The target is a TraQ-family conjugal transfer protein from Aureivirga. Its site is a largely polar surface of strands and neighboring loops, and the binder is an antibody Fv. Every effect on binding described here, like every structure, is computed rather than measured.

Target sequence: MRKYMIYLVLSVLFLMSCNSDDENPNFSITASYYQNIIVNTDTEIEVLIIPVENSIDSVYYYSYQLNGAGQVRIKDGDELQPGDEFETERLTSAFIFTPTQLGANYLNFTIHNNNSSREFEIFYDVIAE

Starting binder: VH: EVQLVESGGGLVKPGGSLKLSCTASGFIFKIWDMSWVRQTPEKRLEWVAFISKGGSKKYYPDTVKGRFTISRDNAENTLYLQMSSLKSEDTAIYYCARIKAKGLAYWGLGTTLTVSS VL: DIQMTQSPSSLSASLGGRVTITCKASQDISFRLAWYQHKPGKGPRLLIHYATSLQPGIPSRFSGSGSGRDYSFSISNLEPEDVATYYCLQFYSGFSFGAGTKLELK

Structure prediction before any mutation:
Amino acid sequence: MRKYMIYLVLSVLFLMSCNSDDENPNFSITASYYQNIIVNTDTEIEVLIIPVENSIDSVYYYSYQLNGAGQVRIKDGDELQPGDEFETERLTSAFIFTPTQLGANYLNFTIHNNNSSREFEIFYDVIAE
Amino acid sequence: EVQLVESGGGLVKPGGSLKLSCTASGFIFKIWDMSWVRQTPEKRLEWVAFISKGGSKKYYPDTVKGRFTISRDNAENTLYLQMSSLKSEDTAIYYCARIKAKGLAYWGLGTTLTVSS
Amino acid sequence: DIQMTQSPSSLSASLGGRVTITCKASQDISFRLAWYQHKPGKGPRLLIHYATSLQPGIPSRFSGSGSGRDYSFSISNLEPEDVATYYCLQFYSGFSFGAGTKLELK
Repeated sequence: MRKYMIYLVLSVLFLMSCNSDDENPNFSITASYYQNIIVNTDTEIEVLIIPVENSIDSVYYYSYQLNGAGQVRIKDGDELQPGDEFETERLTSAFIFTPTQLGANYLNFTIHNNNSSREFEIFYDVIAE
Repeated sequence: EVQLVESGGGLVKPGGSLKLSCTASGFIFKIWDMSWVRQTPEKRLEWVAFISKGGSKKYYPDTVKGRFTISRDNAENTLYLQMSSLKSEDTAIYYCARIKAKGLAYWGLGTTLTVSS
Repeated sequence: DIQMTQSPSSLSASLGGRVTITCKASQDISFRLAWYQHKPGKGPRLLIHYATSLQPGIPSRFSGSGSGRDYSFSISNLEPEDVATYYCLQFYSGFSFGAGTKLELK
């Protein structure tokens, strides 16, 4: 039995350094996920939204695109199709990815409110059971 | 529902000028990057302009750089394309498009520009 | 500038059949590729994003694949409403379109 205890977070701040500064964003994102995962096995993605002080925006919209194959669903909820929006007022959300293709898979999330939008991309190395 | 409606097309002589508009509804316009794309009479699609959500970054291909200016009014949910020094090669259907996940996700119906002497 | 070579320029196929369209990029574009359907009098419609992601409301008979420089788009079980011109778009660096493929029914 092999467990992958892998990668928390951190890279979010590093990835954000490449974003345009054309907008005044009123939130930031921290995400937690494993990169080395097993095919046909559920893996969790946790997302934390951190609003700036005095933000009046309280509704957030998530959507994703996938290069690879698999299912994405809201944890304890419905499946999402690529490009469908999930609306929430929560600052913490969790998703389940179940990959069905071996090798490299890339999952891109877009998160926006009425003020700004953010994107982040997860690289997965999907291996056999 | 996302709607993008272009207007302002018409017939213009070479060397002339024209300003296109694109009115947006059904989404929060000010948080999305936008683009103009044209379809030539030969049915080729060509990117012609990009503008960032706040309007501070604008990009153009060499074929139109210096002649076309993209702009936006986020209070009026409107995208613009100011065209000058028009050439016969600029004859096309012009579409505005909303960028999402780095791609051209939603397109308008188009407005036709004809440049003819 | 990234050039997209789309093949073929036109296709003729029977109802219920299958067609495949290809796009080759002048450099590695790392799956930053989209497929569009365009019908006269309408704006282009995004079918597939990120080379493989079927968009909401698009029938599963549409599919995309490929990596690196070489990408393919297929339609199975062809229907009359599939008569259109199809384009690939790379979005790795700027935007470049393939020349288009006109699909007709026999």

Binder residues carry HC (heavy chain) or LC (light chain), and unprefixed residues are the target's. Numbering is sequential along each chain. Each candidate is built on the parent sequence, the best design so far.

## Candidate 1

HC K57→S shortens a CDR-H2 lysine that grazes the target's S20, D21 and D22. After this swap, the binder is predicted to hold on more loosely than the parent sequence does. The serine brushes only D21, and losing a positive charge beside two aspartates is the likely cost.

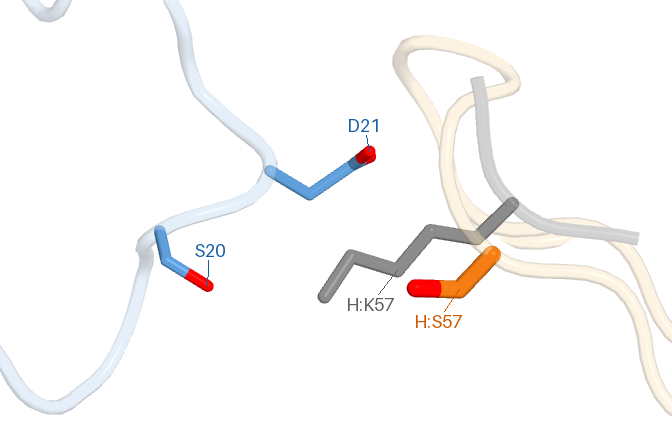
HC K57→S near S20 and D21, with the old side chain gray, the new one orange and target residues blue. Each close-up shows one of several predicted models, with close polar atoms joined by dashes; some don't hold up in repeat predictions, and the text doesn't count them.

## Candidate 2

The swaps are HC I31→H + HC S56→H + LC A51→R + LC P56→L. HC I31 rests against H112, N115 and S116, and HC S56 hydrogen-bonds to D22. LC A51 skims N67, while LC P56 meets P82 and G83. Once these are introduced, predicted binding becomes far weaker. No reliable pose emerges, so contacts cannot identify the cause.

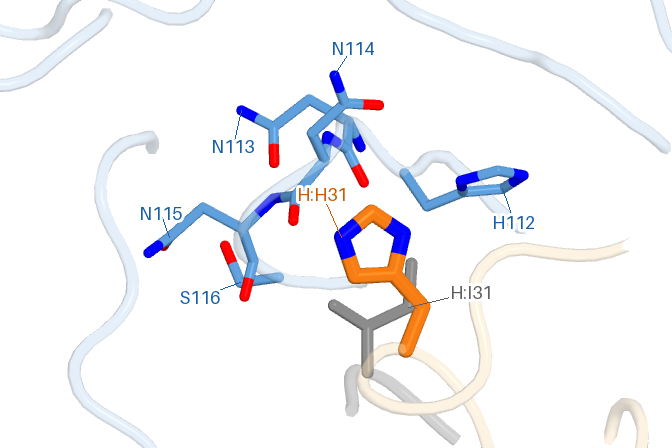
HC I31→H, overlaid on the parent's pose, beside target residues H112 through S116.

## Candidate 3

LC Y50→F removes the hydroxyl from a CDR-L2 tyrosine that lies against Q65, N67 and N108 and hydrogen-bonds to N108. As far as predicted binding goes, the swap is beneficial, and it enters the parent sequence. The ring now contacts Q65, Y106 and N108, and the backbone keeps its hydrogen bond to N67. Packing against aromatic Y106 may outweigh the lost bond to N108.

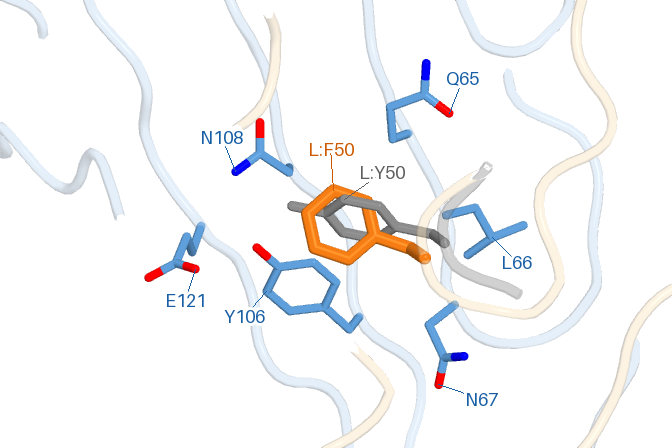
LC Y50→F among target residues Q65, N67, Y106 and N108.

## Candidate 4

This candidate combines LC F31→L + LC F50→W + LC S53→I + LC F95→L. The first two positions both touch Y106, LC S53 hydrogen-bonds to Q65 and the L66 backbone, and LC F95 has no lasting contact. The model says these swaps greatly weaken the interface. The binder cannot be placed with confidence, leaving the cause open.

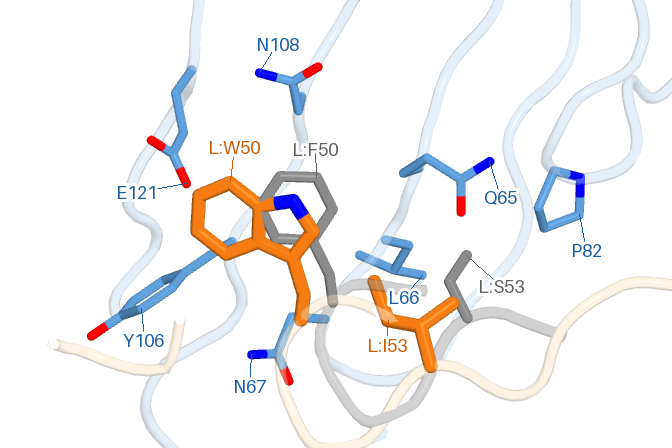
LC F50→W + LC S53→I near target residues Q65, L66, P82 and Y106.

## Candidate 5

LC F95→V shrinks a CDR-L3 residue that makes no persistent target contact. After the swap, the modelled binder holds on far more loosely than the parent sequence. Valine makes no such contact either, but HC K30 loses a hydrogen bond to N115, HC G54 loses one to D22, and HC S52 switches from D22 to D21. Perhaps the phenylalanine supports the chain pairing that positions these loops.

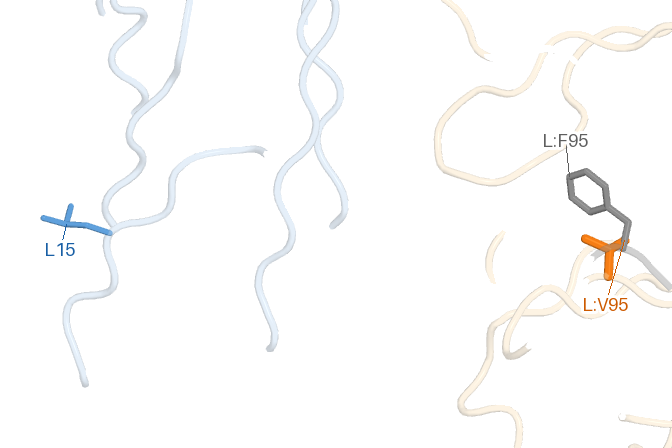
LC F95→V, shown with target residue L15.

## Candidate 6

Next comes HC I31→V + HC S52→R + HC S56→D + LC F50→M. The isoleucine contacts H112, N115 and S116, both serines hydrogen-bond to D22, and the phenylalanine covers Q65, Y106 and N108. With these swaps, the Fv is expected to become a much weaker binder. Its pose is uncertain, so repulsion between the new aspartate and D22 is only a guess.

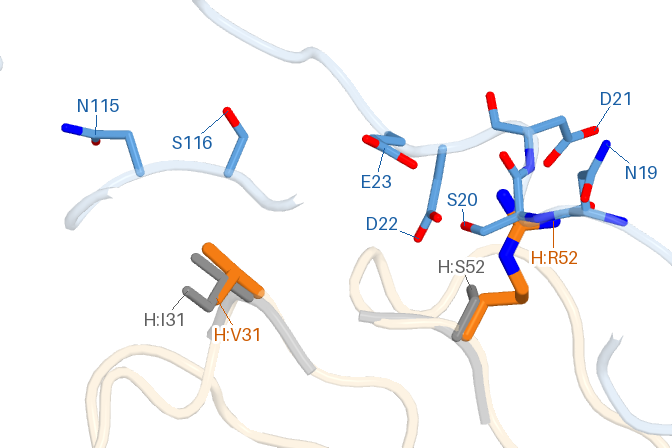
HC I31→V + HC S52→R, overlaid on the parent's pose, near target residues D21, D22, N115 and S116.

## Candidate 7

In HC F50→Y + LC F50→M + LC L54→S + LC Y92→W, only LC F50 starts with firm contacts, at Q65, N67, Y106 and N108. LC L54 just reaches P82. For computed binding, the combination is strongly detrimental. Methionine packs against N67 instead of Y106, two CDR-H2 hydrogen bonds move from D22 to D21, and HC K30 releases N115. Losing the ring may contribute, but its effect is not isolated.

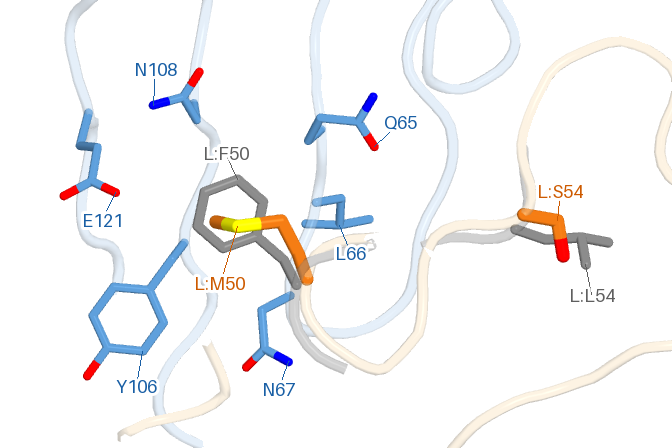
LC F50→M + LC L54→S with target residues Q65, N67, Y106 and N108.

## Candidate 8

HC Y59→D + HC K100→Y alters a CDR-H2 residue without stable contacts and a CDR-H3 lysine that hydrogen-bonds to S63, touches T110 and forms a salt bridge with E85. The model says the pair strengthens the interface, and both swaps are carried forward. HC Y100 gives up the salt bridge but keeps S63 and T110 and adds packing against Q65. This broader fit may explain the gain, although HC D59, still without steady contacts, could act indirectly.

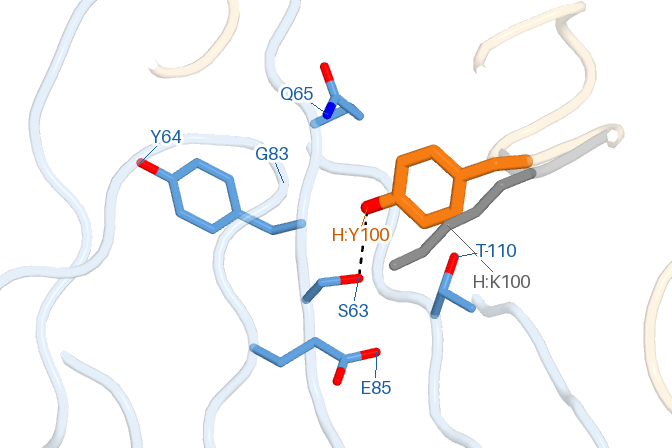
HC K100→Y among target residues S63, Q65, E85 and T110.

## Candidate 9

The swaps are HC K53→H + HC A101→Q + LC H49→N + LC P56→Y. HC K53 leans on D22, framework residue LC H49 on Q65, and LC P56 on P82. HC A101 skims the strands. Afterward, the predicted grip is far looser than the parent's. Glutamine adds hydrogen bonds to N108, T110 and E119, yet HC K102 loses its salt bridge to E119, LC F50 leaves Y106, and HC H53 no longer rests on D22. The new contacts may displace more valuable ones.

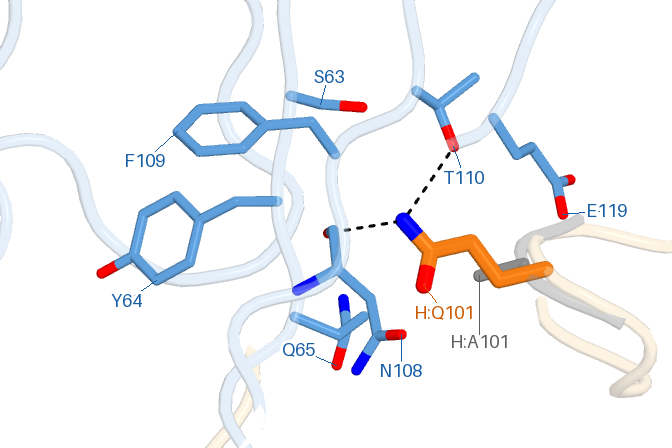
HC A101→Q beside target residues Q65, N108, T110 and E119.

## Candidate 10

HC K102→L + LC F50→L replaces the lysine paired with E119 and the ring over Q65, Y106 and N108. Once both leucines are introduced, the Fv becomes a far weaker binder in the model. The salt bridge disappears, and LC L50 trades N108 for L66 while keeping Q65 and Y106. Either the missing charge or the missing flat ring could be responsible.

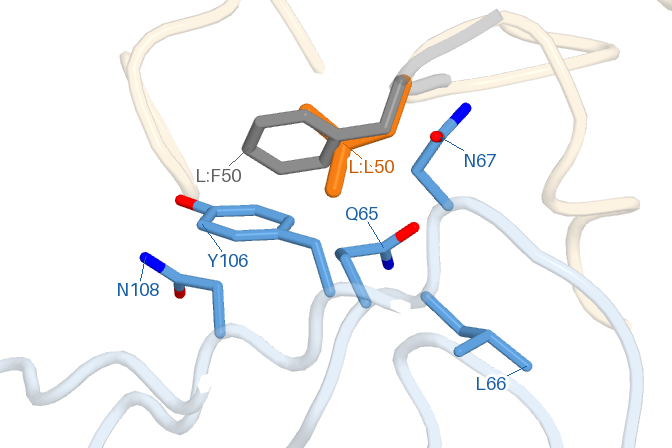
LC F50→L with target residues Q65, L66, Y106 and N108.

## Candidate 11

HC K53→Q + HC G55→Q changes two CDR-H2 neighbors of D22: the lysine rests against it, and the glycine backbone hydrogen-bonds to it. As far as predicted binding goes, this is detrimental. HC Q53 keeps its contact, but HC Q55 loses the bond and merely brushes E23. The loop may need glycine's flexibility, lysine's charge, or both.

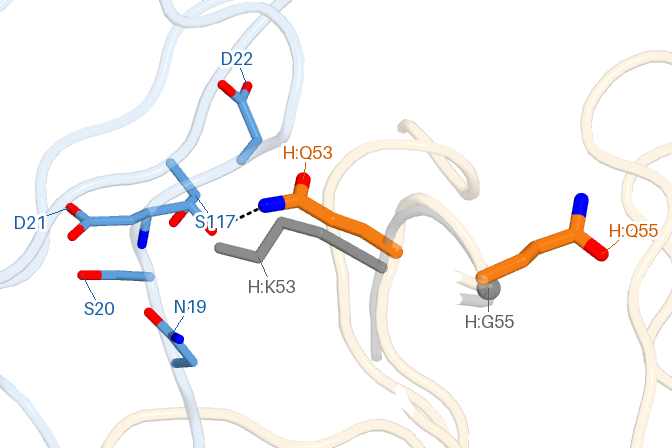
HC K53→Q + HC G55→Q near target residues D21, D22 and S117.

## Candidate 12

HC Y100→L replaces the tyrosine that hydrogen-bonds to S63 and lies against Q65 and T110. The model says this single swap severely weakens the interface. There is no dependable pose to inspect, but leucine has neither a ring nor a polar tip, suggesting that hydrophobic bulk alone is insufficient here.

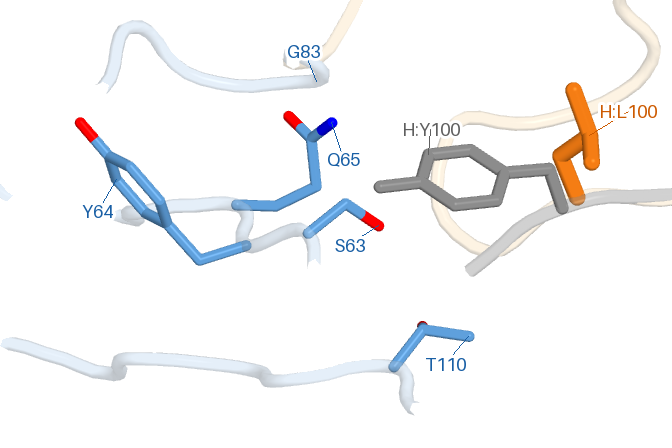
HC Y100→L with target residues S63, Q65 and T110.

## Candidate 13

This candidate carries HC Y100→Q + LC S30→Q + LC F31→Y + LC L33→A. HC Y100 engages S63, Q65 and T110. Of the CDR-L1 residues, only LC F31 has steady contacts, with N67 and Y106. After these swaps, the binder is expected to hold on much more loosely than the parent sequence. HC Q100 scarcely reaches S63, and LC Y31 keeps only N67, so lost packing on both chains is a plausible cause.

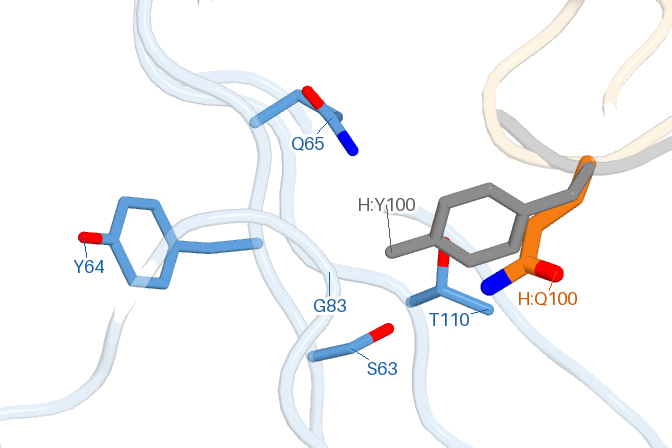
HC Y100→Q beside target residues S63, Q65 and T110.

## Candidate 14

In HC G54→K + HC S56→T + LC S53→Q + LC L54→M, both original HC residues hydrogen-bond to D22. LC S53 bonds to the L66 backbone, and LC L54 grazes P82. Once the swaps are in, computed binding becomes far weaker. HC K54 turns to E23, and HC T56 has no steady partner. LC Q53 keeps its bond, but LC T52 loses L66 and LC F50 loses Y106. Disturbing either loop could explain the drop.

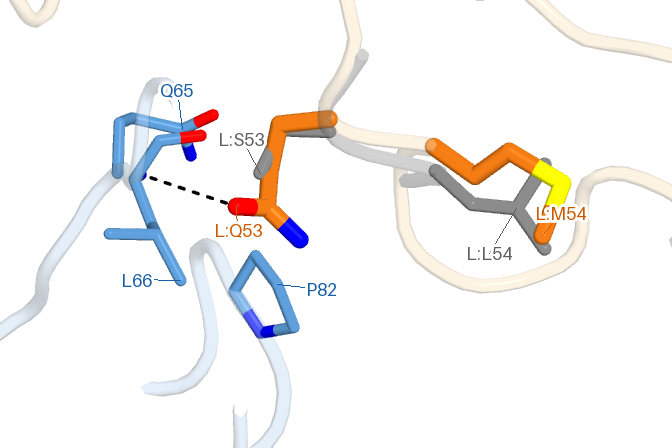
LC S53→Q + LC L54→M near target residues Q65, L66 and P82.

## Candidate 15

The swaps are HC D33→E + HC D59→Y + LC L54→G + LC P56→A. Neither HC residue has a stable contact, while LC L54 grazes P82 and LC P56 rests on it. For predicted binding, the set is beneficial, and it becomes the parent sequence. LC A56 packs against Q81 and forms a backbone-to-backbone hydrogen bond with P82. Alanine has the backbone NH that proline lacks, a plausible advantage, though no swap can be credited alone.

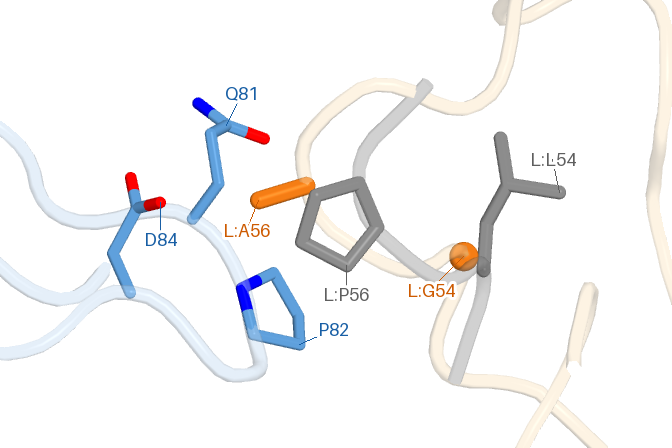
LC P56→A + LC L54→G beside target residues Q81, P82 and D84.

## Candidate 16

Here the swaps are HC I31→N + HC Y100→F + LC F50→L + LC G54→I. HC I31 covers H112 and N115 through S117, while HC Y100 contacts S63, Q65, G83 and T110. LC F50 meets Q65, Y106 and N108, and LC G54 skims P82. The model says the combination greatly weakens the interface. The pose shifts: HC N31 gains hydrogen bonds but sheds most packing, HC F100 loses S63, and LC L50 loses N108. Any of these losses may matter.

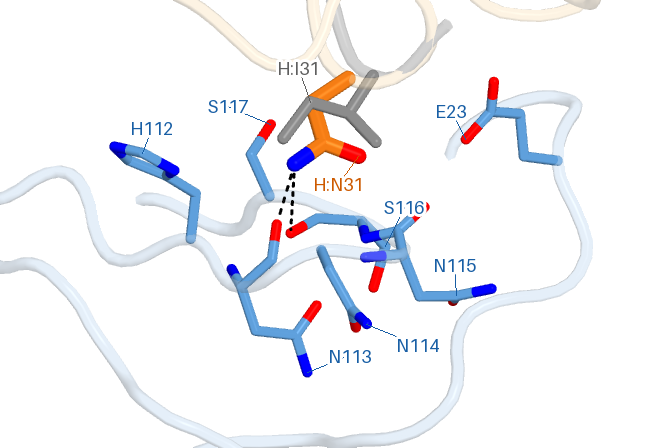
HC I31→N among target residues H112 through S117.

## Candidate 17

HC Y100→K + LC G54→L restores two starting residues, replacing the tyrosine on S63, Q65, G83 and T110 and the glycine near P82. After these swaps, the binder is predicted to hold on more loosely than the parent sequence. Lysine keeps S63 and T110 and regains the E85 salt bridge, but loses Q65 and G83. Leucine only brushes P82, suggesting, without proving, that the ring's packing is worth more than the charge pair.

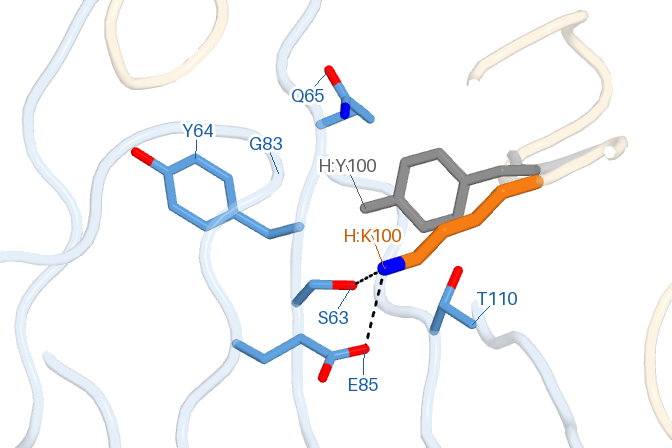
HC Y100→K with target residues S63, Q65, G83, E85 and T110.

## What the predictions favor

The best design is candidate 15, whose modelled interface is confident and whose predicted binding is far better than the start's. Its net changes are HC D33→E + HC K100→Y + LC Y50→F + LC L54→G + LC P56→A.

Final binder: VH: EVQLVESGGGLVKPGGSLKLSCTASGFIFKIWEMSWVRQTPEKRLEWVAFISKGGSKKYYPDTVKGRFTISRDNAENTLYLQMSSLKSEDTAIYYCARIYAKGLAYWGLGTTLTVSS VL: DIQMTQSPSSLSASLGGRVTITCKASQDISFRLAWYQHKPGKGPRLLIHFATSGQAGIPSRFSGSGSGRDYSFSISNLEPEDVATYYCLQFYSGFSFGAGTKLELK

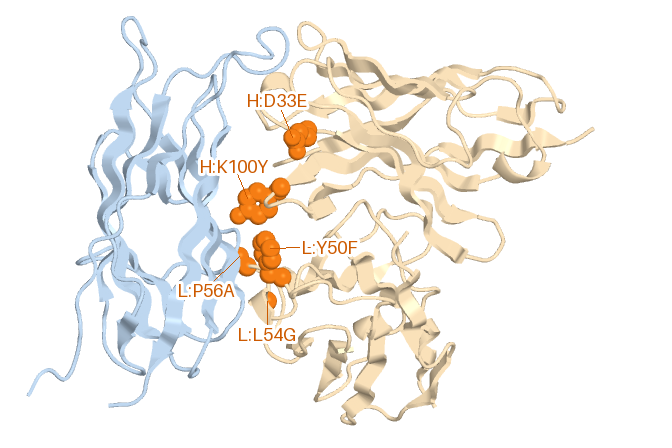
The whole final complex, with the target pale blue, the binder pale orange and side chains that differ from the start as orange spheres.

The predictions favor two aromatic rings on the target's strands: a tyrosine at HC 100 that packs broadly and hydrogen-bonds to S63, and a phenylalanine at LC 50 against Q65, Y106 and N108. Single swaps support both choices, along with keeping HC K57 near the acidic stretch and LC F95 despite its lack of steady contacts.

Other preferences are less certain because they come from combined swaps. They include hydrophobic packing from HC I31 and LC F31, a positive HC K102 opposite E119, small serines and glycines in CDR-H2 around D22, and an alanine at LC 56 whose backbone can bond to P82. The models argue against replacing the two rings with nonaromatic side chains, crowding CDR-H2 or removing its lysines, and adding hydrogen bonds at the expense of established packing.